# A nanobody against a strand face of a Luteitalea protein

A lone leucine lies exposed among lysines, acidic residues and small side chains, offering a greasy foothold on a largely polar face. It belongs to the target, a Luteitalea protein annotated as containing an extracellular endo-alpha-(1->5)-L-arabinanase C-terminal domain. Every structure and binding outcome here was computed, not measured.

Target sequence: MRQKLSMIAAVLAFAVASLHAADVTGKWTAQVAGRDGQTREQTFTLKADGEKLTGTTSGMQGGADVEIKDGTVKGDDIAFTVVRSFQGQEVKILYKGKVSAGEIKFTSQREGGEPREFTAKRVTS

Starting nanobody: QVQLQESGGGLVQAGGSLRLSCAASGSISSGNMMGWYRQAPGKQREFVAISVLDLKLYAGSVKGRFTISRDNAKNTVYLQMNSLEPEDTAVYYCNVARSGRSYWGQGTQVTVSA

Here is the predicted structure of the unmutated complex.
């Protein structure tokens, strides 16, 4: 009596998640150097819908989150602006990000000063 | 590697205009931040204008007088400078941010006489 064992291999097709518009959706954290030489955490909560990017970023010194404006997604590239109020003056900051696996490489430029570069990591928990 | 070459600087009287150009070597896409910075004698280099994707940003001191534009097919960024003031006197530098790196040109001198 011959018994043939057919092993049904459950092939878990690991779907490689796209690192484009859908993958940028989520929470991100970065350590960003301030002008005083101190680093601080800055967070981004982002949502991509096609080429449109919406979301918020952390407020200064524990203040309320600030809405991003003019958010755009094109391939791996994102860009948006943030307006912050400091001592009664509005300051606009432009952020440009390059999205890859688990990180966003940012360059930011405010309406003064030099560009700043930092890397954000996805928050997974 | 990206190499940048600025041109179009010179001497102009106050109220005049100049147009700067910056040609980049290598592939540049709309996702690369390109822009202009300037450094006056004895001062730190400061932001003037940038362009990335559909977004532009200007320093407050030049807003309304300067216009950044770019031709991505020619890997070139421009700065149209109108209503120039003596305080605009500086070396103007082109900048490109690509692949997590920042590239700078050699600069072009702009001198605005009273």
């Amino acid at each position: 009596m011959r018994q043939k064992l057919s092993m049904i291999a459950a092939v878990l097709a690991f779907a490689v998640a796209s690192l484009h518009a859908a993958d940028v959706t989520g929470k991100w954290t970065a350590q960003v150097a301030g002008r005083d030489g101190q680093t601080r955490e800055q967070t981004f909560t982002l949502k991509a819908d096609g080429e449109k990017l919406t979301g918020t970023t952390s407020g200064m010194q524990g203040g309320a989150d600030v809405e991003i404006k003019d958010g755009t997604v094109k391939g791996d590239d994102i860009a948006f602006t943030v307006v912050r109020s400091f001592q009664g003056q509005e300051v606009k900051i432009l952020y440009k990000g390059k999205v890859s696996a688990g990180e966003i490489k940012f360059t930011s430029q405010r309406e003064g000063g030099e560009p700043r570069e930092f890397t954000a990591k996805r928050v997974t928990s | 590697q990206v190499q940048l070459q600025e041109s179009g600087g010179g001497l102009v009287q106050a109220g005049g205009s100049l147009r700067l150009s910056c040609a980049a070597s290598g592939s540049i896409s709309s996702g690369n931040m390109m822009g202009w910075y300037r450094q006056a004698p004895g001062k730190q280099r400061e932001f003037v204008a940038i362009s990335v994707l559909d977004l532009k940003l200007y320093a407050g001191s030049v807003k309304g007088r300067f216009t950044i534009s770019r031709d991505n097919a020619k890997n070139t960024v421009y700065l149209q400078m109108n209503s120039l003031e003596p305080e605009d006197t500086a070396v103007y530098y082109c900048n490109v941010a690509r692949s997590g790196r920042s590239y700078w040109g050699q600069g072009t001198q702009v001198t605005v006489s009273a």

Numbering runs sequentially along each chain, without an antibody scheme. That leucine is the target's L94, and the binder's CDR2 loop lay across it, with I50, V52, L55 and L57 all in contact. At each step, a script applied mutations to the current lead, the best design so far. Mutated residues are always the binder's.

## CDR2 across the strands

Step 1 combined L53P, Y58G and S102G. L53 had nestled against the target's T72, K74, D77, I78 and A79, while Y58 grazed E111 and S102 grazed E117. The prediction was that these mutations weakened binding greatly. No reliable pose emerged. Proline restricts the backbone and glycine loosens it, so either could have disturbed CDR2.

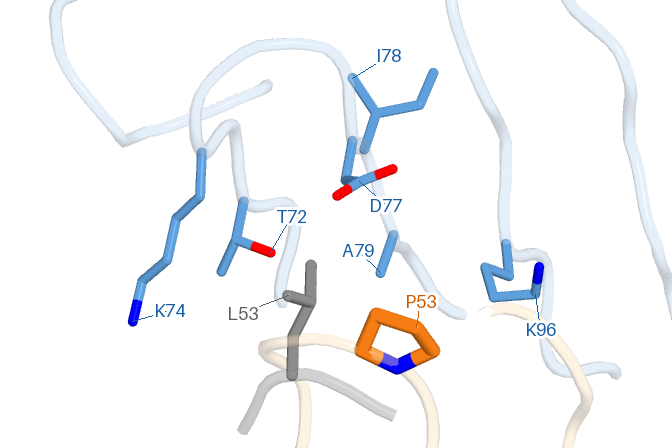
L53P beside the target's T72, K74, D77, I78 and A79, with the old side chain gray, the new one orange and target residues blue. Each close-up shows one of several predicted models, with close polar atoms joined by dashes; the discussion ignores those that don't recur across predictions.

Step 2 tried S29D, I50L and G100R. I50 had rested on the target's L94 and Q109, S29 had brushed D77, and G100 had brushed E117. This yielded a binder predicted to grip far less firmly than the current lead. The pose shifted: L50 kept only L94, D29 found no lasting partner, and R100 still just brushed E117. The binder's F47 and L57 also left Q109, and L53 left A79, suggesting that the whole interface sat less snugly.

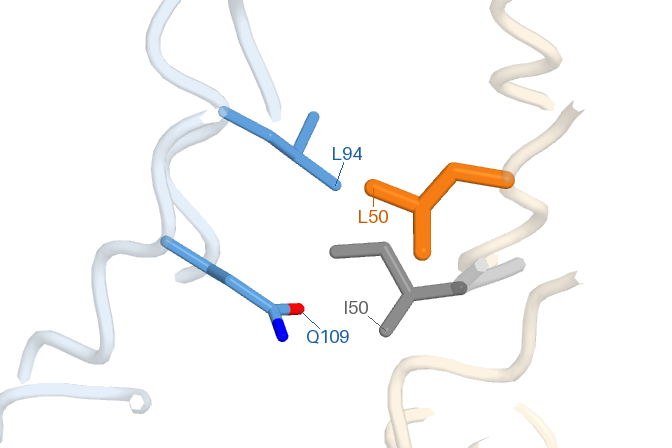
I50L with the target's L94 and Q109.

Step 3 paired L53R, in the target's patch around A79, with G100Y, at the fringe near E117. Once these were made, the modelled grip was much looser. The complex could not be placed with confidence. Arginine might have suited the target's D77, but it would also have brought positive charge close to K74.

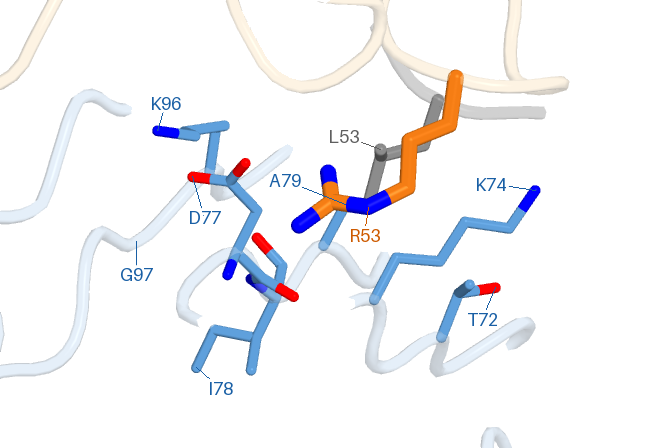
L53R laid onto the earlier pose, near the target's T72, K74, D77, I78 and A79.

## Around L94 and the CDR3 edge

Step 4 made K56T and A97L, where K56 had skimmed the target's L94 and A97 had skimmed T107. The computed verdict was that the pair strengthened binding, and this became the current lead. T56 still skimmed L94, L97 lightly reached both T107 and E117, and the binder's L55 came off L94. Leucine may have filled spare room, or losing a lysine may have helped on this lysine-rich face, but such light contacts did not settle the matter.

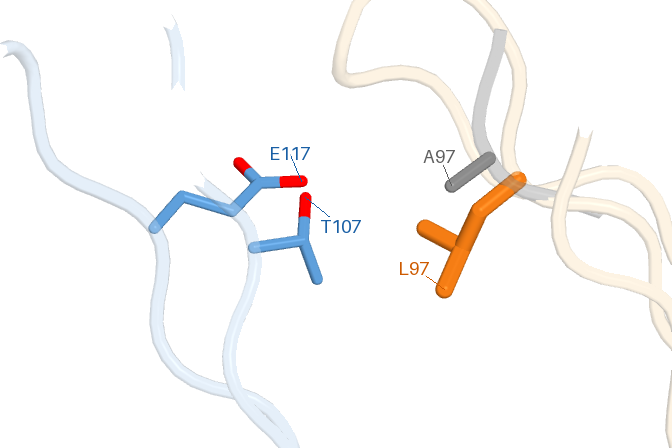
A97L next to the target's T107 and E117.

Step 5 added V52I and G100Q to that lead. V52 had sat against the target's L94 and K96, with G100 just touching E117. The resulting binder was expected to hold far less firmly. I52 gained A79, Q100 met K105, and L97 settled onto T107, but the binder's G31 lost its backbone hydrogen bond to K96. The extra bulk may have nudged CDR1 away, at a cost the new packing could not repay.

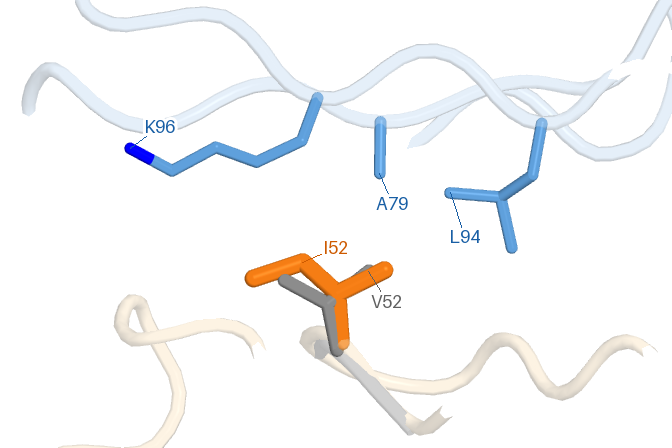
V52I among the target's A79, L94 and K96.

Step 6 tried S29R, Y58V and G100N, at positions that had only grazed the target's D77, E111 and E117, respectively. With these in place, the predicted grip was about as tight as before, and the lead stayed. R29 made no stable contact despite the nearby aspartate, V58 still grazed E111, and N100 grazed K105, while L97 leaned on T107. These side chains probably lay too far out to add much.

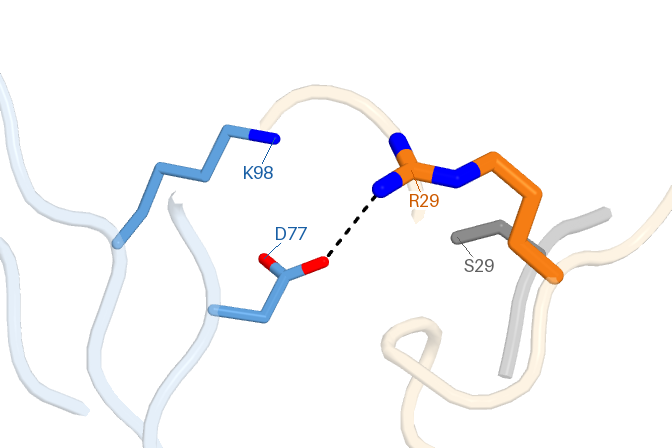
S29R near the target's D77 and K98.

## The CDR2 leucines and their neighbors

Step 7 combined L53S, L57Y and L97F. L53 had covered the target's A79 patch, L57 had spanned K92, L94, Q109, R110 and E111, and L97 had lightly touched T107 and E117. The prediction was for much weaker binding, and no dependable pose formed. Serine offers little nonpolar surface, and the aromatic rings may have been too bulky, though the effects could not be separated.

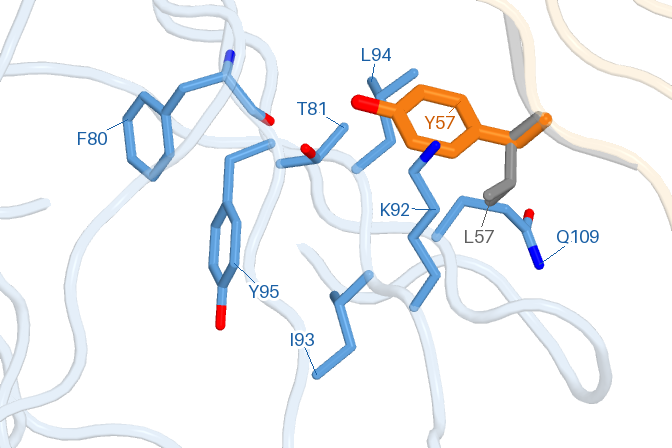
L57Y laid onto the earlier pose, near the target's T81, K92, L94 and Q109.

Step 8 made V52Q and L53N, replacing side chains that had lain against the target's L94 and K96 and its A79 patch. This gave a binder modelled to hold far less firmly, with its position left uncertain. Amides give up hydrogen bonds to water when buried, and this surface probably offered too little in return.

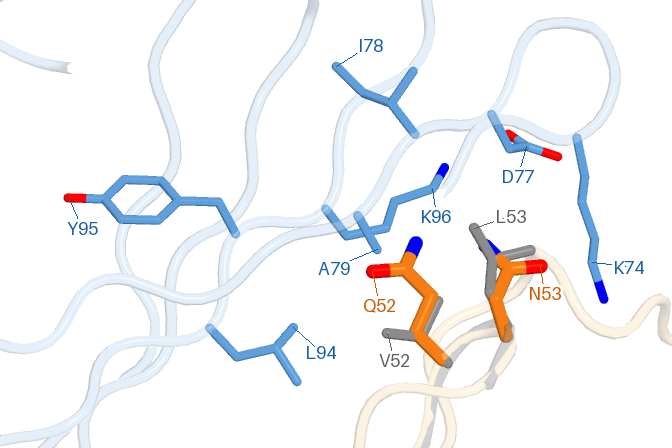
L53N and V52Q laid onto the earlier pose, near the target's D77, A79, L94 and K96.

Step 9 tried S29L, I50N and L53F. S29 had brushed the target's D77, I50 had contacted L94 and Q109, and L53 had occupied the A79 patch. After these mutations, the expected grip was about the same, and the lead stood. F53 kept all of leucine's partners, L29 had no steady one, and N50 hydrogen-bonded to Q109 while the binder's Y37 lost its own bond there. M33 and L55 gained L94 and V52 gained A79, but L57 left R110. Gains and losses seemed to cancel.

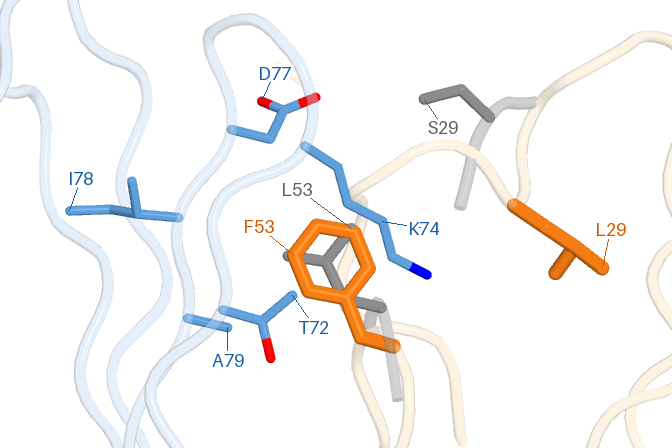
L53F and S29L, with the target's T72, K74, D77, I78 and A79.

Step 10 combined G31D, L55P and G100A. The backbone of G31 had hydrogen-bonded to the target's K96, L55 had rested on D70, A79 and F80, and G100 had skimmed E117. The computed effect was a large loss of binding. No trustworthy pose remained. Proline may have distorted CDR2, and the new aspartate may have been repelled by the target's D77.

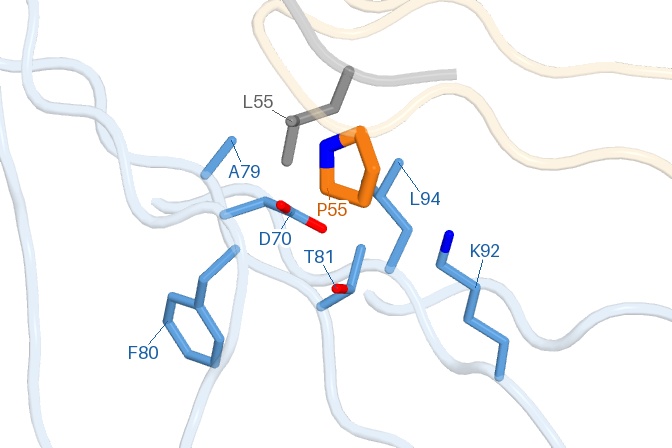
L55P laid onto the earlier pose, near the target's D70, A79, F80 and L94.

Step 11 paired S29Y with L57V. S29 had only brushed the target's D77, whereas L57 had stretched from K92 and L94 to Q109, R110 and E111. This yielded a binder predicted to grip less firmly. Y29 lay against D77 and hydrogen-bonded to it, but V57 reached only K92 and L94. The binder's K63 lost its salt bridge to E111 and L53 left K74, although M33 and L55 gained L94 and L97 gained P115. Valine was probably too short to bridge the strands.

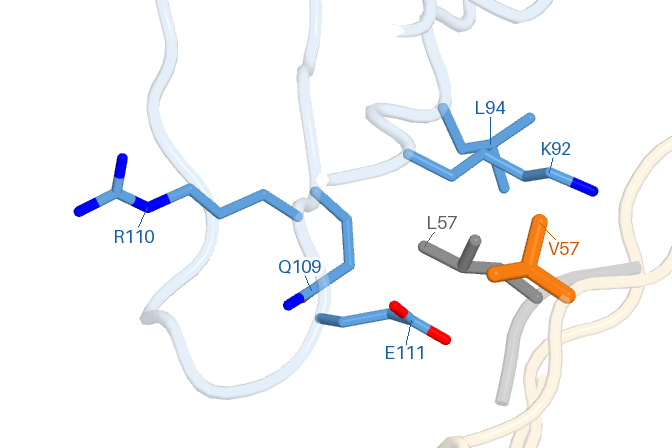
L57V with the target's K92, L94, Q109, R110 and E111.

## From the K74 rim to the E111 loop

Step 12 made N32D, D54T and S102Q. None of the old residues had a lasting target contact in the current lead, although D54 had formed a salt bridge with K74 in the starting design. Once these were made, the modelled grip was tighter, and this became the current lead. D32 stayed free, T54 grazed the target's T72, and Q102 grazed P115. Elsewhere, the binder's F47 gained G112, L55 regained L94, and L97 met P115. The benefit may have come indirectly, through better seating of the existing side chains.

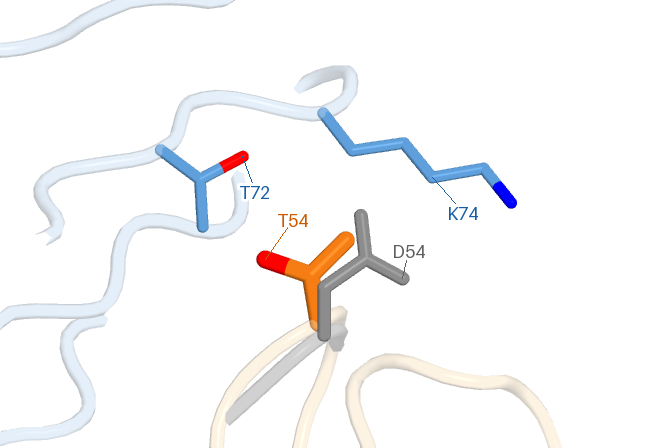
D54T beside the target's T72 and K74.

Step 13 applied L53F, T56I and L57M to the new lead. L53 had filled the target's A79 patch, T56 had skimmed L94, and L57 had run from K92 to E111. The prediction was that binding weakened. F53 again kept leucine's partners, but I56 lost touch and M57 gave up K92. The binder's I50 closed on L94 and Q109 and V52 on A79, while M33 left T107 and L97 left P115. Since phenylalanine had been tolerated in step 9, the other mutations were likelier causes.

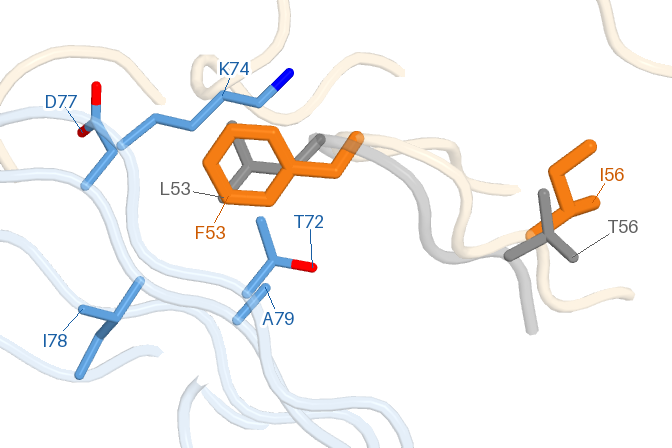
L53F and T56I, with the target's T72, K74, D77, I78 and A79.

Step 14 tried I50F, L57P and G100D. By then I50 only brushed the target's L94 and Q109, L57 retained its broad footprint, and G100 brushed E117. The resulting binder was expected to hold far less firmly, and it found no convincing pose. A crowded ring, a kinked backbone or an acid facing E117 could each have contributed.

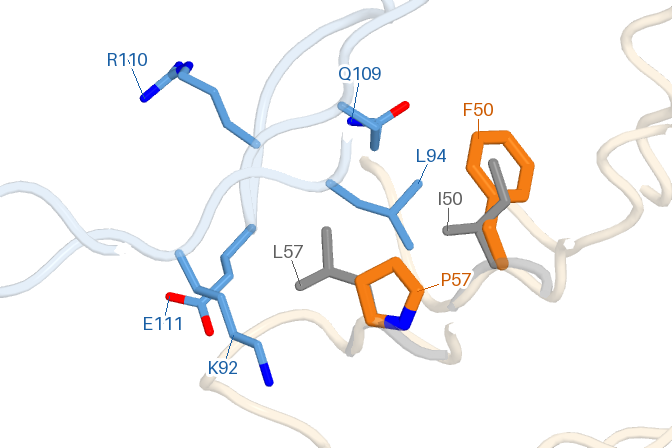
L57P and I50F laid onto the earlier pose, near the target's K92, L94, Q109, R110 and E111.

## CDR1 and the surrounding contacts

Step 15 combined S30F, L53M and Y58S. S30 had hydrogen-bonded to the target's K74, L53 had covered the A79 patch, and Y58 had grazed E111. With these changes, the computed grip was about as tight, so the lead was kept. F30 lay against K74, M53 traded K74 for V73, and S58 still grazed E111. The binder's G60 gained a backbone hydrogen bond with E111 as L55 left L94. Flexible, nonpolar methionine appeared to be a reasonable stand-in at position 53.

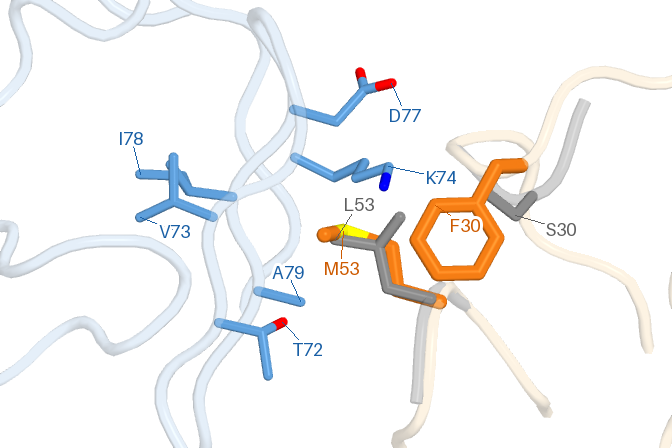
L53M and S30F, with the target's T72, V73, K74, D77, I78 and A79.

Step 16 made G31A, Y58Q and L97Y. G31 had bonded through its backbone to the target's K96, Y58 had skimmed E111, and L97 had rested on T107 and P115. The prediction was that binding stayed about the same, leaving the lead in place. A31 exchanged the K96 bond for contact with D77, and Q58 still skimmed E111. Y97 kept leucine's partners and hydrogen-bonded to E117, as did the backbone of the binder's G100. Those new bonds may simply have offset the lost one.

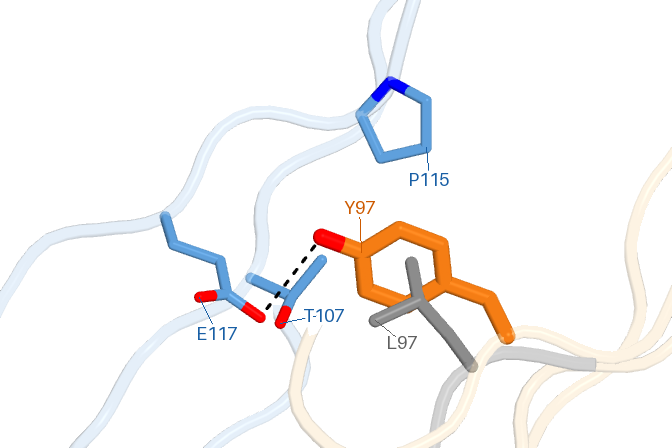
L97Y with the target's T107, P115 and E117.

Step 17 tried G31R, L53I and L57M, altering the backbone link to the target's K96, the cover over A79, and the span from K92 to E111. This yielded a binder predicted to grip far less firmly. R31 formed a salt bridge with D77 in place of the K96 bond, I53 missed A79, and M57 lost R110 and E111. The binder's F47 also left E111 and G112, and K63 lost its salt bridge. One new charge pair apparently could not make up for releasing the target's E111 loop.

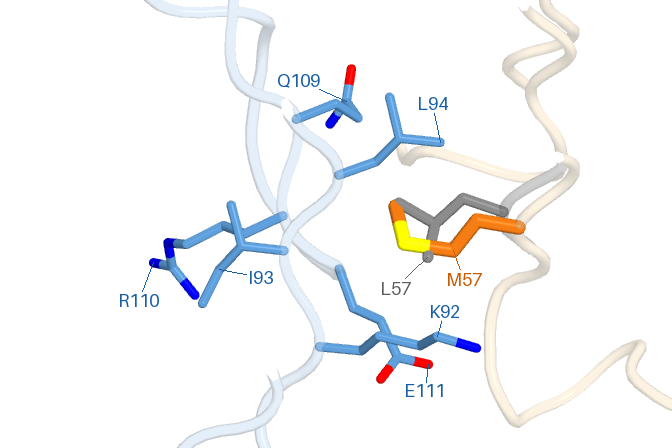
L57M with the target's K92, L94, Q109, R110 and E111.

## What this surface wants

The best design overall came from step 12 and carried N32D, D54T, K56T, A97L and S102Q. It was predicted to bind more strongly than the starting nanobody, with a confidently modelled interface.

Final nanobody: QVQLQESGGGLVQAGGSLRLSCAASGSISSGDMMGWYRQAPGKQREFVAISVLTLTLYAGSVKGRFTISRDNAKNTVYLQMNSLEPEDTAVYYCNVLRSGRQYWGQGTQVTVSA

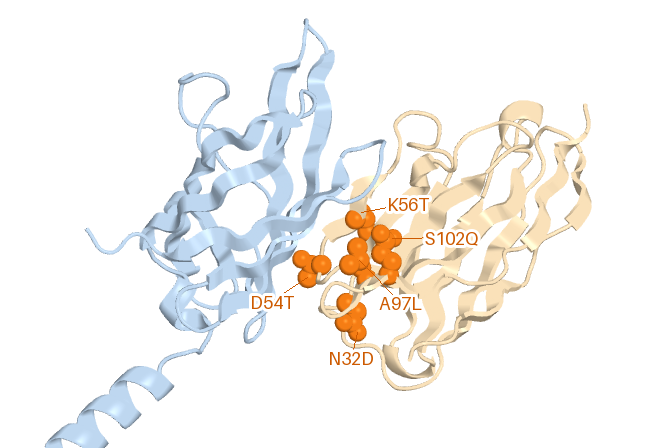
The final complex, with the target pale blue, the binder pale orange and side chains that differ from the start as orange spheres.

The predictions favor a nonpolar CDR2, with the binder's V52, L55 and L57 gathered around the target's L94. Position 57 looked best as leucine, reaching from K92 to E111, since every variant replacing it fared worse. Position 53 favored a sizeable nonpolar side chain covering A79. Leucine served, and phenylalanine or methionine could be tolerated.

Around that core, the predictions favor keeping the binder's G31 backbone bond to K96, Y37 and F47 against Q109, and the K63 salt bridge to E111. Leucine at position 97 suited T107 and P115, and tyrosine also fitted. Position 58 accepted varied side chains.

They disfavor proline in CDR2, polar or charged residues at positions 52 and 53, and charges at position 31, although these mutations always came with others. Both predicted improvements changed residues at the margins and left the central side chains in place, while new contacts that came at the expense of established ones brought no gain.